Design review of a nanobody against VicR

The target is VicR, a two-component response regulator of the OmpR family.

Target sequence: MRPLILIVDDEEDTRDVLMQIVEKEGYDSSCAHNGTAALKELEEARKHPDLILLDIMMPGVTAKEVVELISTTERYSKIKIIYVSAVNVPEAEEKELLKQKQVVGLIPKPFDLRELVKAIKKAIG

Starting nanobody: QVQLQESGGGLVQAGGSLRLSCAASGSIFSWLTMTWYRQAPGKQREWVATMFRSGSTVYASSVEGRFTLSRDNAKNTVYLQMNSLKPEDTAVYYCNLGGKRREYWGQGTQVTVSS

Predicted structure:
Amino acid sequence: MRPLILIVDDEEDTRDVLMQIVEKEGYDSSCAHNGTAALKELEEARKHPDLILLDIMMPGVTAKEVVELISTTERYSKIKIIYVSAVNVPEAEEKELLKQKQVVGLIPKPFDLRELVKAIKKAIG
Amino acid sequence: QVQLQESGGGLVQAGGSLRLSCAASGSIFSWLTMTWYRQAPGKQREWVATMFRSGSTVYASSVEGRFTLSRDNAKNTVYLQMNSLKPEDTAVYYCNLGGKRREYWGQGTQVTVSS
């Protein structure tokens, strides 16, 4: 059974590139174009993702809100989260984001392919 | 200790409306995420809708456009307005409060939609 990665990003090109990368590395993928779509995918899908690649900067339902719901919902307790950010995150804010137990990394955009793949494999194998 | 009390359920004909309430006790509840789920006999619990502290809302595809969340922070109460009800909406509706340490569940309120 291949691990499932949910890719949440409002940029279509970014979603397409990330889908290609994770599928080439042996993972299944699904996509959501914003936080609202991500929550619908989580709540309505038959299979939960093993990992979420989550864009920090989303209008509407925020990345923080997505993580809050995941971290407080028992059936999602095994899901890992890696933030993806186009914005330089100050060290203090990075530490705060990583305090959530299920958040296992933060990857800047534009992302280094090797660092992204390394982070994914460290999170879910 | 957190307690959740649902109310507003009942019997209604298809096409009708009901408003469910979920009242939370405790000083911190106006700042927590609230979610409605429903469960029909013999089926798995199904997500219905979520309201975040910010006021952002997300709805299940099966209810979007028919159900609306609102809240009264002074009363620590979230409302689920259910319009254009269908027999497949028949279920026990539960509210859930997601806190940083644990989930809290209400006892449920029965909604029955007859055709």
């Amino acid at each position: 059974m291949r691990p499932l990665i949910l890719i949440v990003d409002d940029e279509e090109d970014t979603r397409d590139v990330l889908m290609q990368i994770v599928e080439k590395e042996g993972y299944d993928s699904s996509c959501a174009h914003n936080g609202t779509a991500a929550l619908k995918e989580l709540e309505e899908a038959r299979k939960h993702p093993d990992l979420i690649l989550l864009d920090i900067m989303m209008p509407g339902v925020t990345a923080k809100e997505v993580v809050e719901l995941i971290s407080t919902t028992e059936r999602y307790s095994k899901i890992k989260i890696i933030y993806v950010s186009a914005v330089n995150v100050p060290e203090a804010e990075e530490k705060e984001l990583l305090k959530q137990k299920q958040v296992v990394g933060l990857i800047p955009k534009p992302f280094d392919l090797r660092e992204l793949v390394k982070a994914i494999k460290k999170a879910i194998g | 200790q957190v307690q959740l009390q649902e109310s507003g359920g009942g019997l209604v004909q298809a096409g009708g409306s009901l408003r469910l309430s979920c009242a939370a006790s405790g000083s911190i509840f106006s700042w927590l995420t609230m979610t409605w789920y429903r469960q029909a006999p013999g089926k798995q619990r199904e997500w219905v809708a979520t309201m975040f502290r910010s006021g952002s809302t997300v709805y299940a595809s099966s209810v979007e456009g028919r159900f609306t969340l609102s809240r009264d922070n002074a009363k620590n109460t979230v409302y689920l307005q259910m319009n254009s009800l269908k027999p497949e909406d028949t279920a026990v509706y539960y509210c859930n409060l997601g806190g940083k340490r644990r989930e809290y569940w209400g006892q449920g309120t029965q909604v029955t939609v007859s055709s």

Every structure and binding effect described here is a computational prediction, not a measurement.

Upon the substitutions Phe52Trp, Ser56Ala and Tyr59Arg in the binder's CDR2, the complex is predicted to form far less readily. Phe52 originally rests against target Leu39, Val61 and Glu65, while Ser56 and Tyr59 only graze the surface. The mutant has no reliable binding pose. The larger indole may not fit, but the three changes cannot be separated.

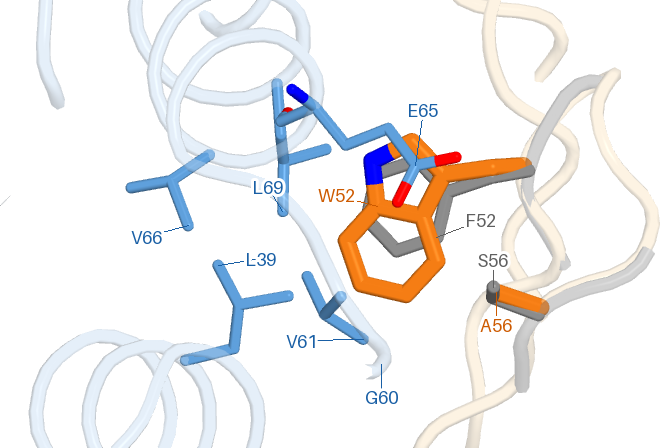
Phe52Trp and Ser56Ala are overlaid on the earlier pose near target Leu39, Val61 and Glu65, with old side chains gray, new ones orange and target residues blue. Dashes in these pictures mark polar contacts in a single prediction; some don't hold up in repeat predictions, and the text doesn't count them.

In terms of predicted binding, Ser56Leu and Tyr59Ala with Glu103Met in CDR3 make the binder far inferior to the running best, still the starting design. Glu103 lies against target Thr73 and hydrogen-bonds to the backbone of target Glu74. Disturbing this contact may matter, but the mutant cannot be placed with confidence, so the cause stays open.

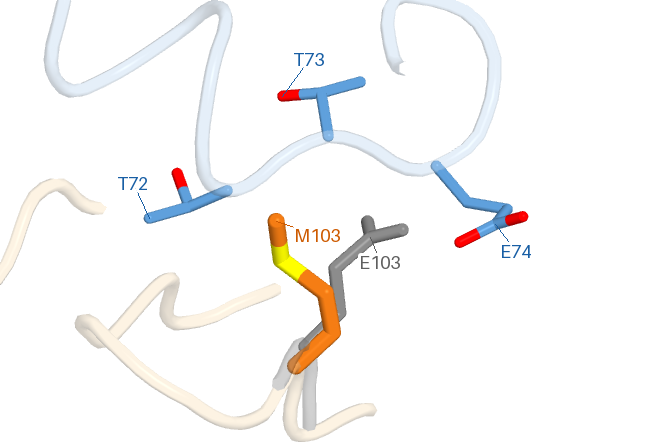
Glu103Met is overlaid on the earlier pose beside target Thr72, Thr73 and Glu74.

Against the target, Ser30Gly and Leu32Val in CDR1 with Arg101Gly in CDR3 make for a better predicted binder. None of the old residues holds a steady contact. Now Val32 sits against target Glu68, Gly101 brushes target Ser71 and Thr72, and binder Thr33 gains contact with target Leu69. Smaller side chains may let the loops settle closer to this helix. All three carry forward.

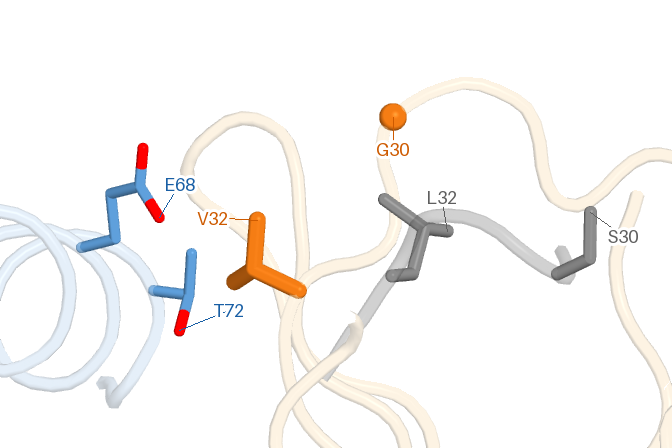
Leu32Val and Ser30Gly are shown with target Glu68 and Thr72.

For Thr33Ala in CDR1, the computed binding verdict is favorable. Alanine keeps threonine's contact with target Leu69, binder Phe52 now reaches that leucine too, and framework Tyr37 gains a hydrogen bond to target Glu43. A lone methyl group plausibly suits this nonpolar spot and leaves room for its neighbors. Ala33 joins the running best.

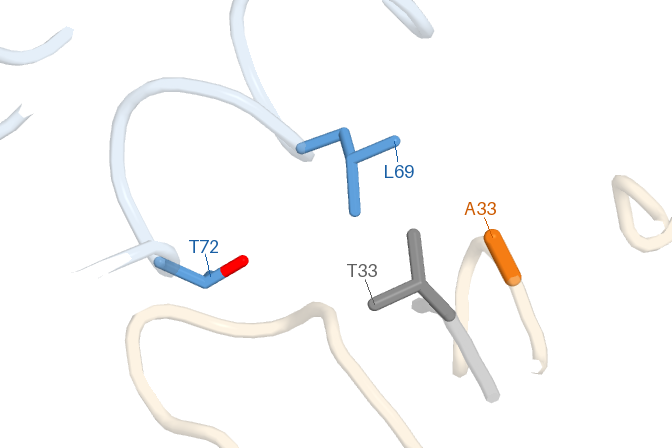
Thr33Ala is shown with target Leu69 and Thr72.

With Phe52Trp, Val58Tyr and Glu103Gln installed, the nanobody is expected to prove a far inferior binder. In the running best, Phe52 covers target Leu39, Val61 and Leu69, its CDR2 neighbor Val58 meets target Thr36 and Lys40, and Glu103 bonds to the target's Glu74 backbone. No dependable pose emerges. Glutamine would remove a like charge near Glu74, but crowding by the two larger aromatics may outweigh any relief.

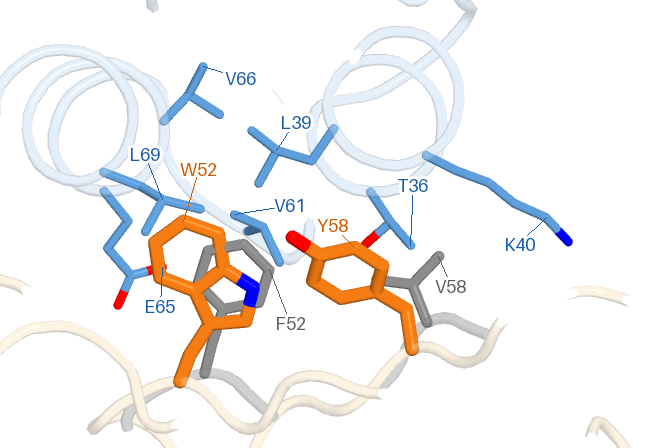
Phe52Trp and Val58Tyr are shown with target Thr36, Leu39, Lys40, Val61 and Leu69.

Upon Tyr59Leu, the modelled complex forms about as readily. The backbone hydrogen bond from binder position 59 to target Lys40 gives way to a glancing contact, suggesting that neither this bond nor the ring contributes much. The running best keeps Tyr59.

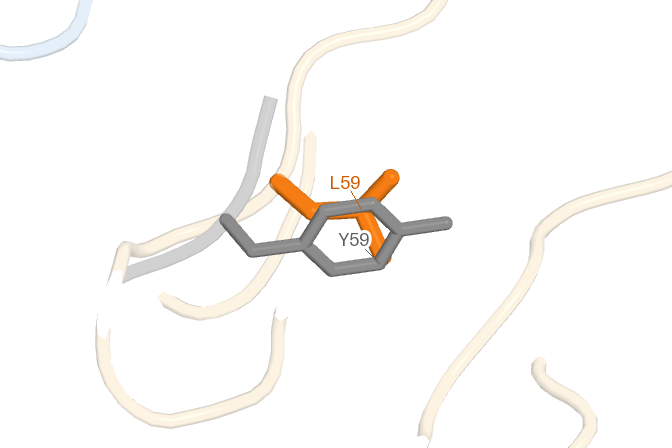
Tyr59Leu is shown with no target residue close enough to draw.

In terms of binding the target, Val32Asp, Ser56Phe and the CDR3 substitution Gly98Thr are predicted to leave the binder far inferior to the running best. Phe56 adds packing against target Gly60 and Val61, and Thr98 against target Thr72. However, where Val32 lay against target Glu65 and Glu68, Asp32 puts a negative charge near Glu68. Repulsion is a likely contributor, though it is not tested alone.

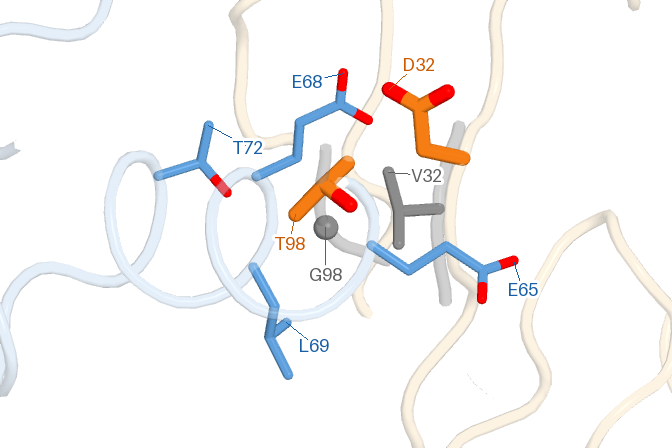
Val32Asp and Gly98Thr are shown with target Glu65, Glu68, Leu69 and Thr72.

Against the target, Phe52Gln makes for a far worse predicted binder. A polar amide replaces the ring that spans target Leu39, Val61 and Leu69, and the nanobody no longer finds a well-defined pose. As a single substitution, this is good evidence that covering that hydrophobic patch anchors the modelled interface.

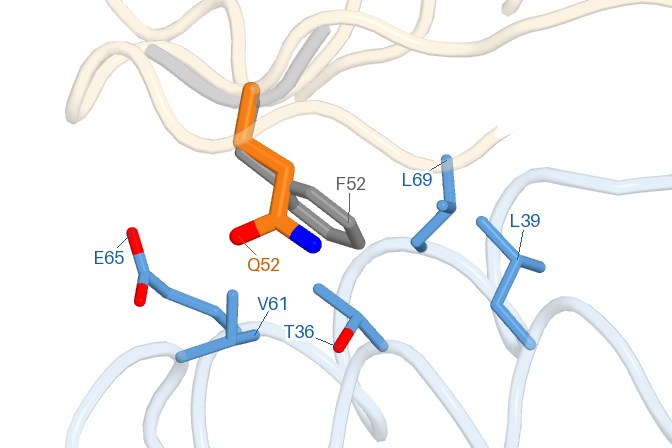
Phe52Gln is overlaid on the earlier pose near target Leu39, Val61 and Leu69.

For Tyr59Gly, the predicted binding verdict is neutral. As with leucine, the backbone hydrogen bond to target Lys40 fades to a light touch. Removing the whole side chain changes little, so it appears dispensable for this interface. The running best is unchanged.

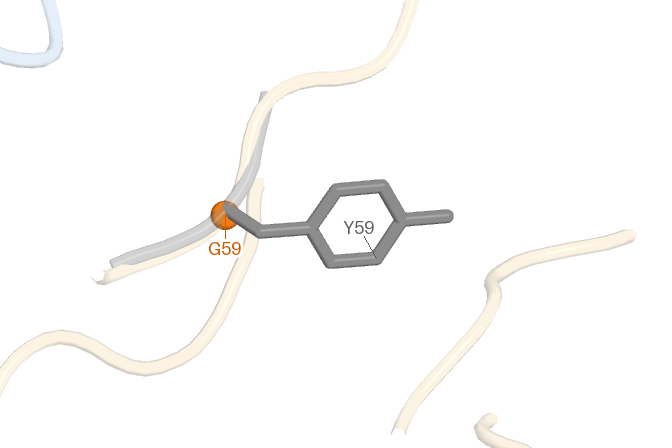
Tyr59Gly is shown with no target residue within drawing range.

With Gly99Thr, Lys100Asp and Glu103Tyr installed in CDR3, the mutant is expected to be a far inferior binder. Positions 99 and 100 still only skim target Thr72, while Tyr103 lies along target Thr72 to Glu74 and adds a hydrogen bond to the Thr73 backbone. Elsewhere, binder Tyr37 loses its bond to target Glu43, and binder Thr50 leaves target Leu39. The local gain may come at the cost of the wider fit, and Asp100 may be unwelcome near an acidic surface.

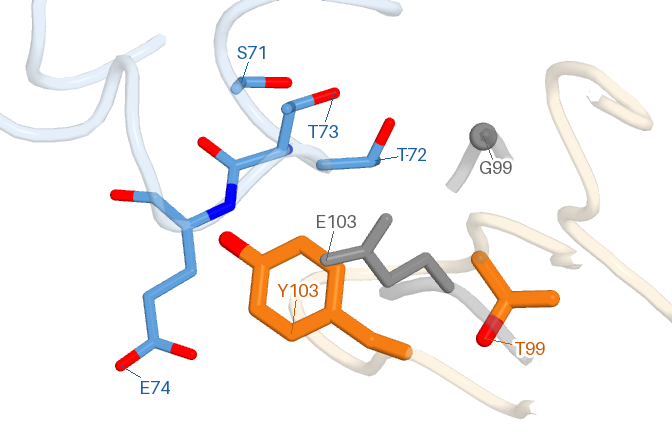
Glu103Tyr and Gly99Thr are shown with target Ser71, Thr72, Thr73 and Glu74.

Upon Ser54Asp in CDR2, the complex is predicted to form less readily. Serine lightly touches target Glu65, whereas aspartate grazes target Gly60 and Val61 instead. The shift suggests that the new carboxylate avoids the glutamate and finds nothing useful in exchange. Ser54 stays.

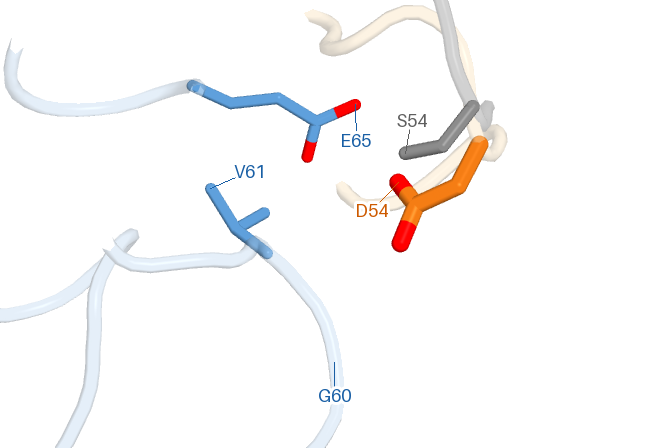
Ser54Asp is shown with target Gly60, Val61 and Glu65.

In terms of computed binding, Phe29Ser in CDR1, Arg53Asn in CDR2 and Gly98Lys in CDR3 make the binder superior to the running best. Positions 29 and 53 have no lasting target contact before or after. Gly98 only brushed target Thr72, but Lys98 lies against target Leu69 and Thr73, probably using its long hydrocarbon stem, as no salt bridge appears. Framework Trp47 gains target Leu39 and binder Glu103 regains target Thr73, although binder Tyr37 loses its bond to target Glu43. Lysine offers the most visible explanation, but the credit belongs to the group, and all three carry forward.

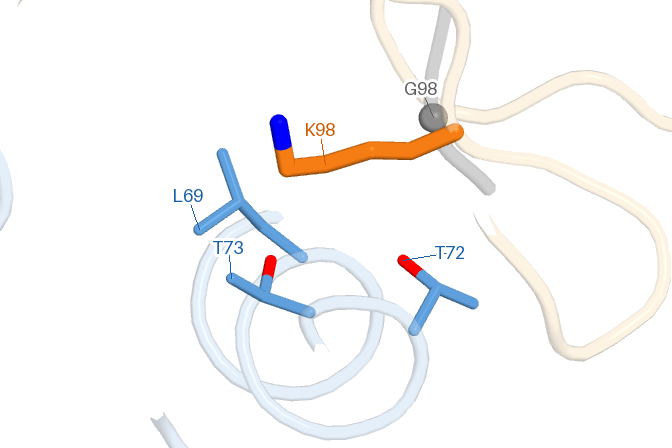
Gly98Lys is shown with target Leu69, Thr72 and Thr73.

Against the target, Ala33Met, Thr50Met and Phe52Tyr are predicted to make for a far worse binder. Beforehand, Ala33 just reaches target Leu69, Thr50 in CDR2 meets target Leu39, and Phe52 contacts both leucines. The mutant yields no trustworthy pose. Enlarging all three may overfill the space above the patch, and tyrosine's hydroxyl could be costly to bury.

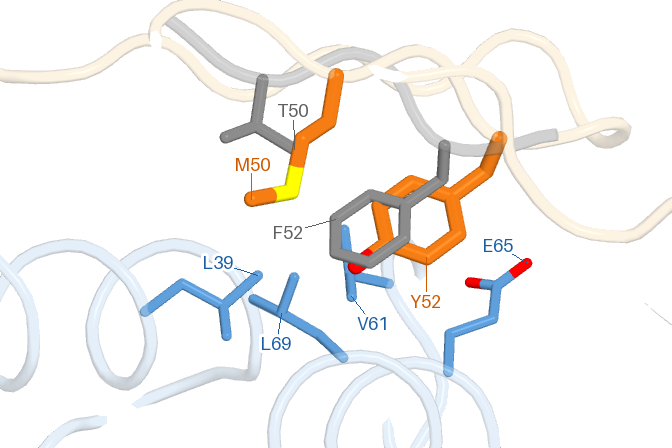
Phe52Tyr and Thr50Met are shown with target Leu39, Val61, Glu65 and Leu69.

For Ser56Arg, Val58Thr and Lys98Gly together, the computed binding verdict is strongly unfavorable. Unlike the marginal serine, Arg56 forms a salt bridge with target Glu65 and a hydrogen bond to the target's Gly60 backbone. But Thr58 gives up valine's close fit against target Thr36, Leu39 and Lys40, Gly98 loses target Leu69 and Thr73, and binder Trp47 parts from Leu39. The new polar contacts apparently cannot repay the lost packing.

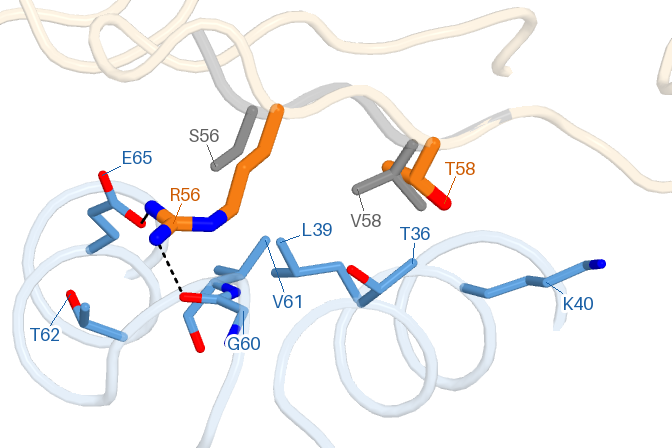
Ser56Arg and Val58Thr are shown with target Thr36, Leu39, Lys40, Gly60 and Glu65.

With Ser54Thr, Ser56Leu and Glu103Tyr installed, the nanobody is predicted to prove a far inferior binder. Thr54 preserves the hydrogen bond that Ser54 now makes to target Glu65, and Leu56 settles against target Gly60 and Val61. Tyr103 touches target Glu74 but lacks glutamate's backbone bond there and its contact with target Thr73. Binder Tyr37 also loses both its bond and its packing with target Arg75. Losses along this target loop may explain the drop, though bulk at binder position 56 could contribute.

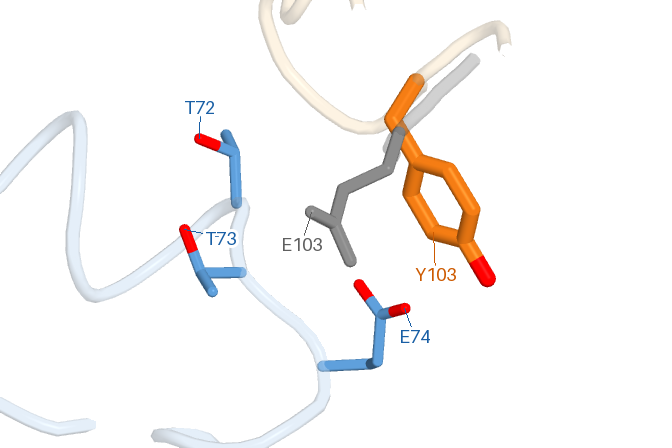
Glu103Tyr is shown with target Thr72, Thr73 and Glu74.

Upon Val32Gln, Phe52Leu and Tyr59Ala, the modelled complex forms less readily. Gln32 still rests on target Glu68, and Ala59 still grazes target Lys40. Leu52 keeps target Leu39, Val61 and Glu65 but misses Leu69, while binder Trp47 and Thr50 both lose Leu39. Binder Tyr37 recovers its bond to target Glu43, apparently too little to offset thinner coverage of the hydrophobic patch.

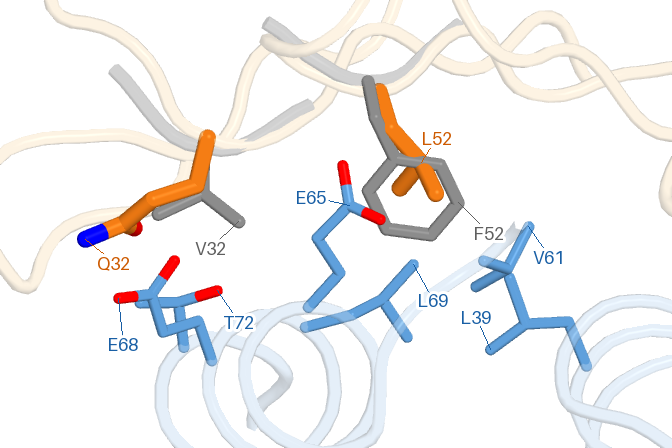
Phe52Leu and Val32Gln are shown with target Leu39, Val61, Glu68 and Leu69.

The best design overall carries Phe29Ser, Ser30Gly, Leu32Val, Thr33Ala, Arg53Asn, Gly98Lys and Arg101Gly. It is predicted to bind far better than the starting nanobody, and its interface is modelled with confidence.

Final nanobody: QVQLQESGGGLVQAGGSLRLSCAASGSISGWVAMTWYRQAPGKQREWVATMFNSGSTVYASSVEGRFTLSRDNAKNTVYLQMNSLKPEDTAVYYCNLKGKGREYWGQGTQVTVSS

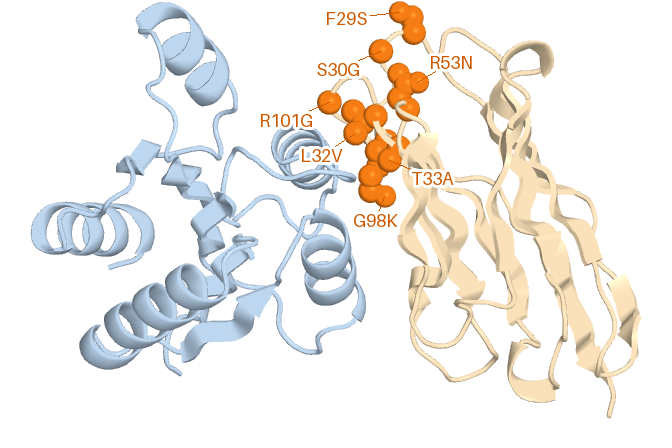
The final complex is shown with the target pale blue, the binder pale orange and side chains that differ from the start as orange spheres.

The predictions favor a binder that closely covers the hydrophobic patch of target Leu39, Val61 and Leu69. Phenylalanine at binder position 52 is central, supported by aromatic Trp47, compact Thr50 and nonpolar Val58, with a small alanine at 33. Valine at 32 and a long lysine at 98 are also favored, though each arrived with other substitutions. Around this core, the best design keeps polar links from binder Tyr37 to target Arg75, binder Ser54 to target Glu65, binder Ser61 to target Glu44, binder Glu64 to target Lys40, and binder Glu103 to the target's Glu74 backbone. Framework residues therefore carry much of the interface, while binder position 59 tolerates leucine or glycine.

The predictions argue against replacing Phe52, crowding its neighbors, or placing acidic side chains at binder position 54 and probably 32, near target Glu65 and Glu68. Every mutant that changes binder Ser56 or Glu103 fares far worse, although neither is changed alone. Above all, they favor preserving the packing around target Leu39 and Leu69 and the hold on the target loop from Thr73 to Arg75 over adding contacts at the rim.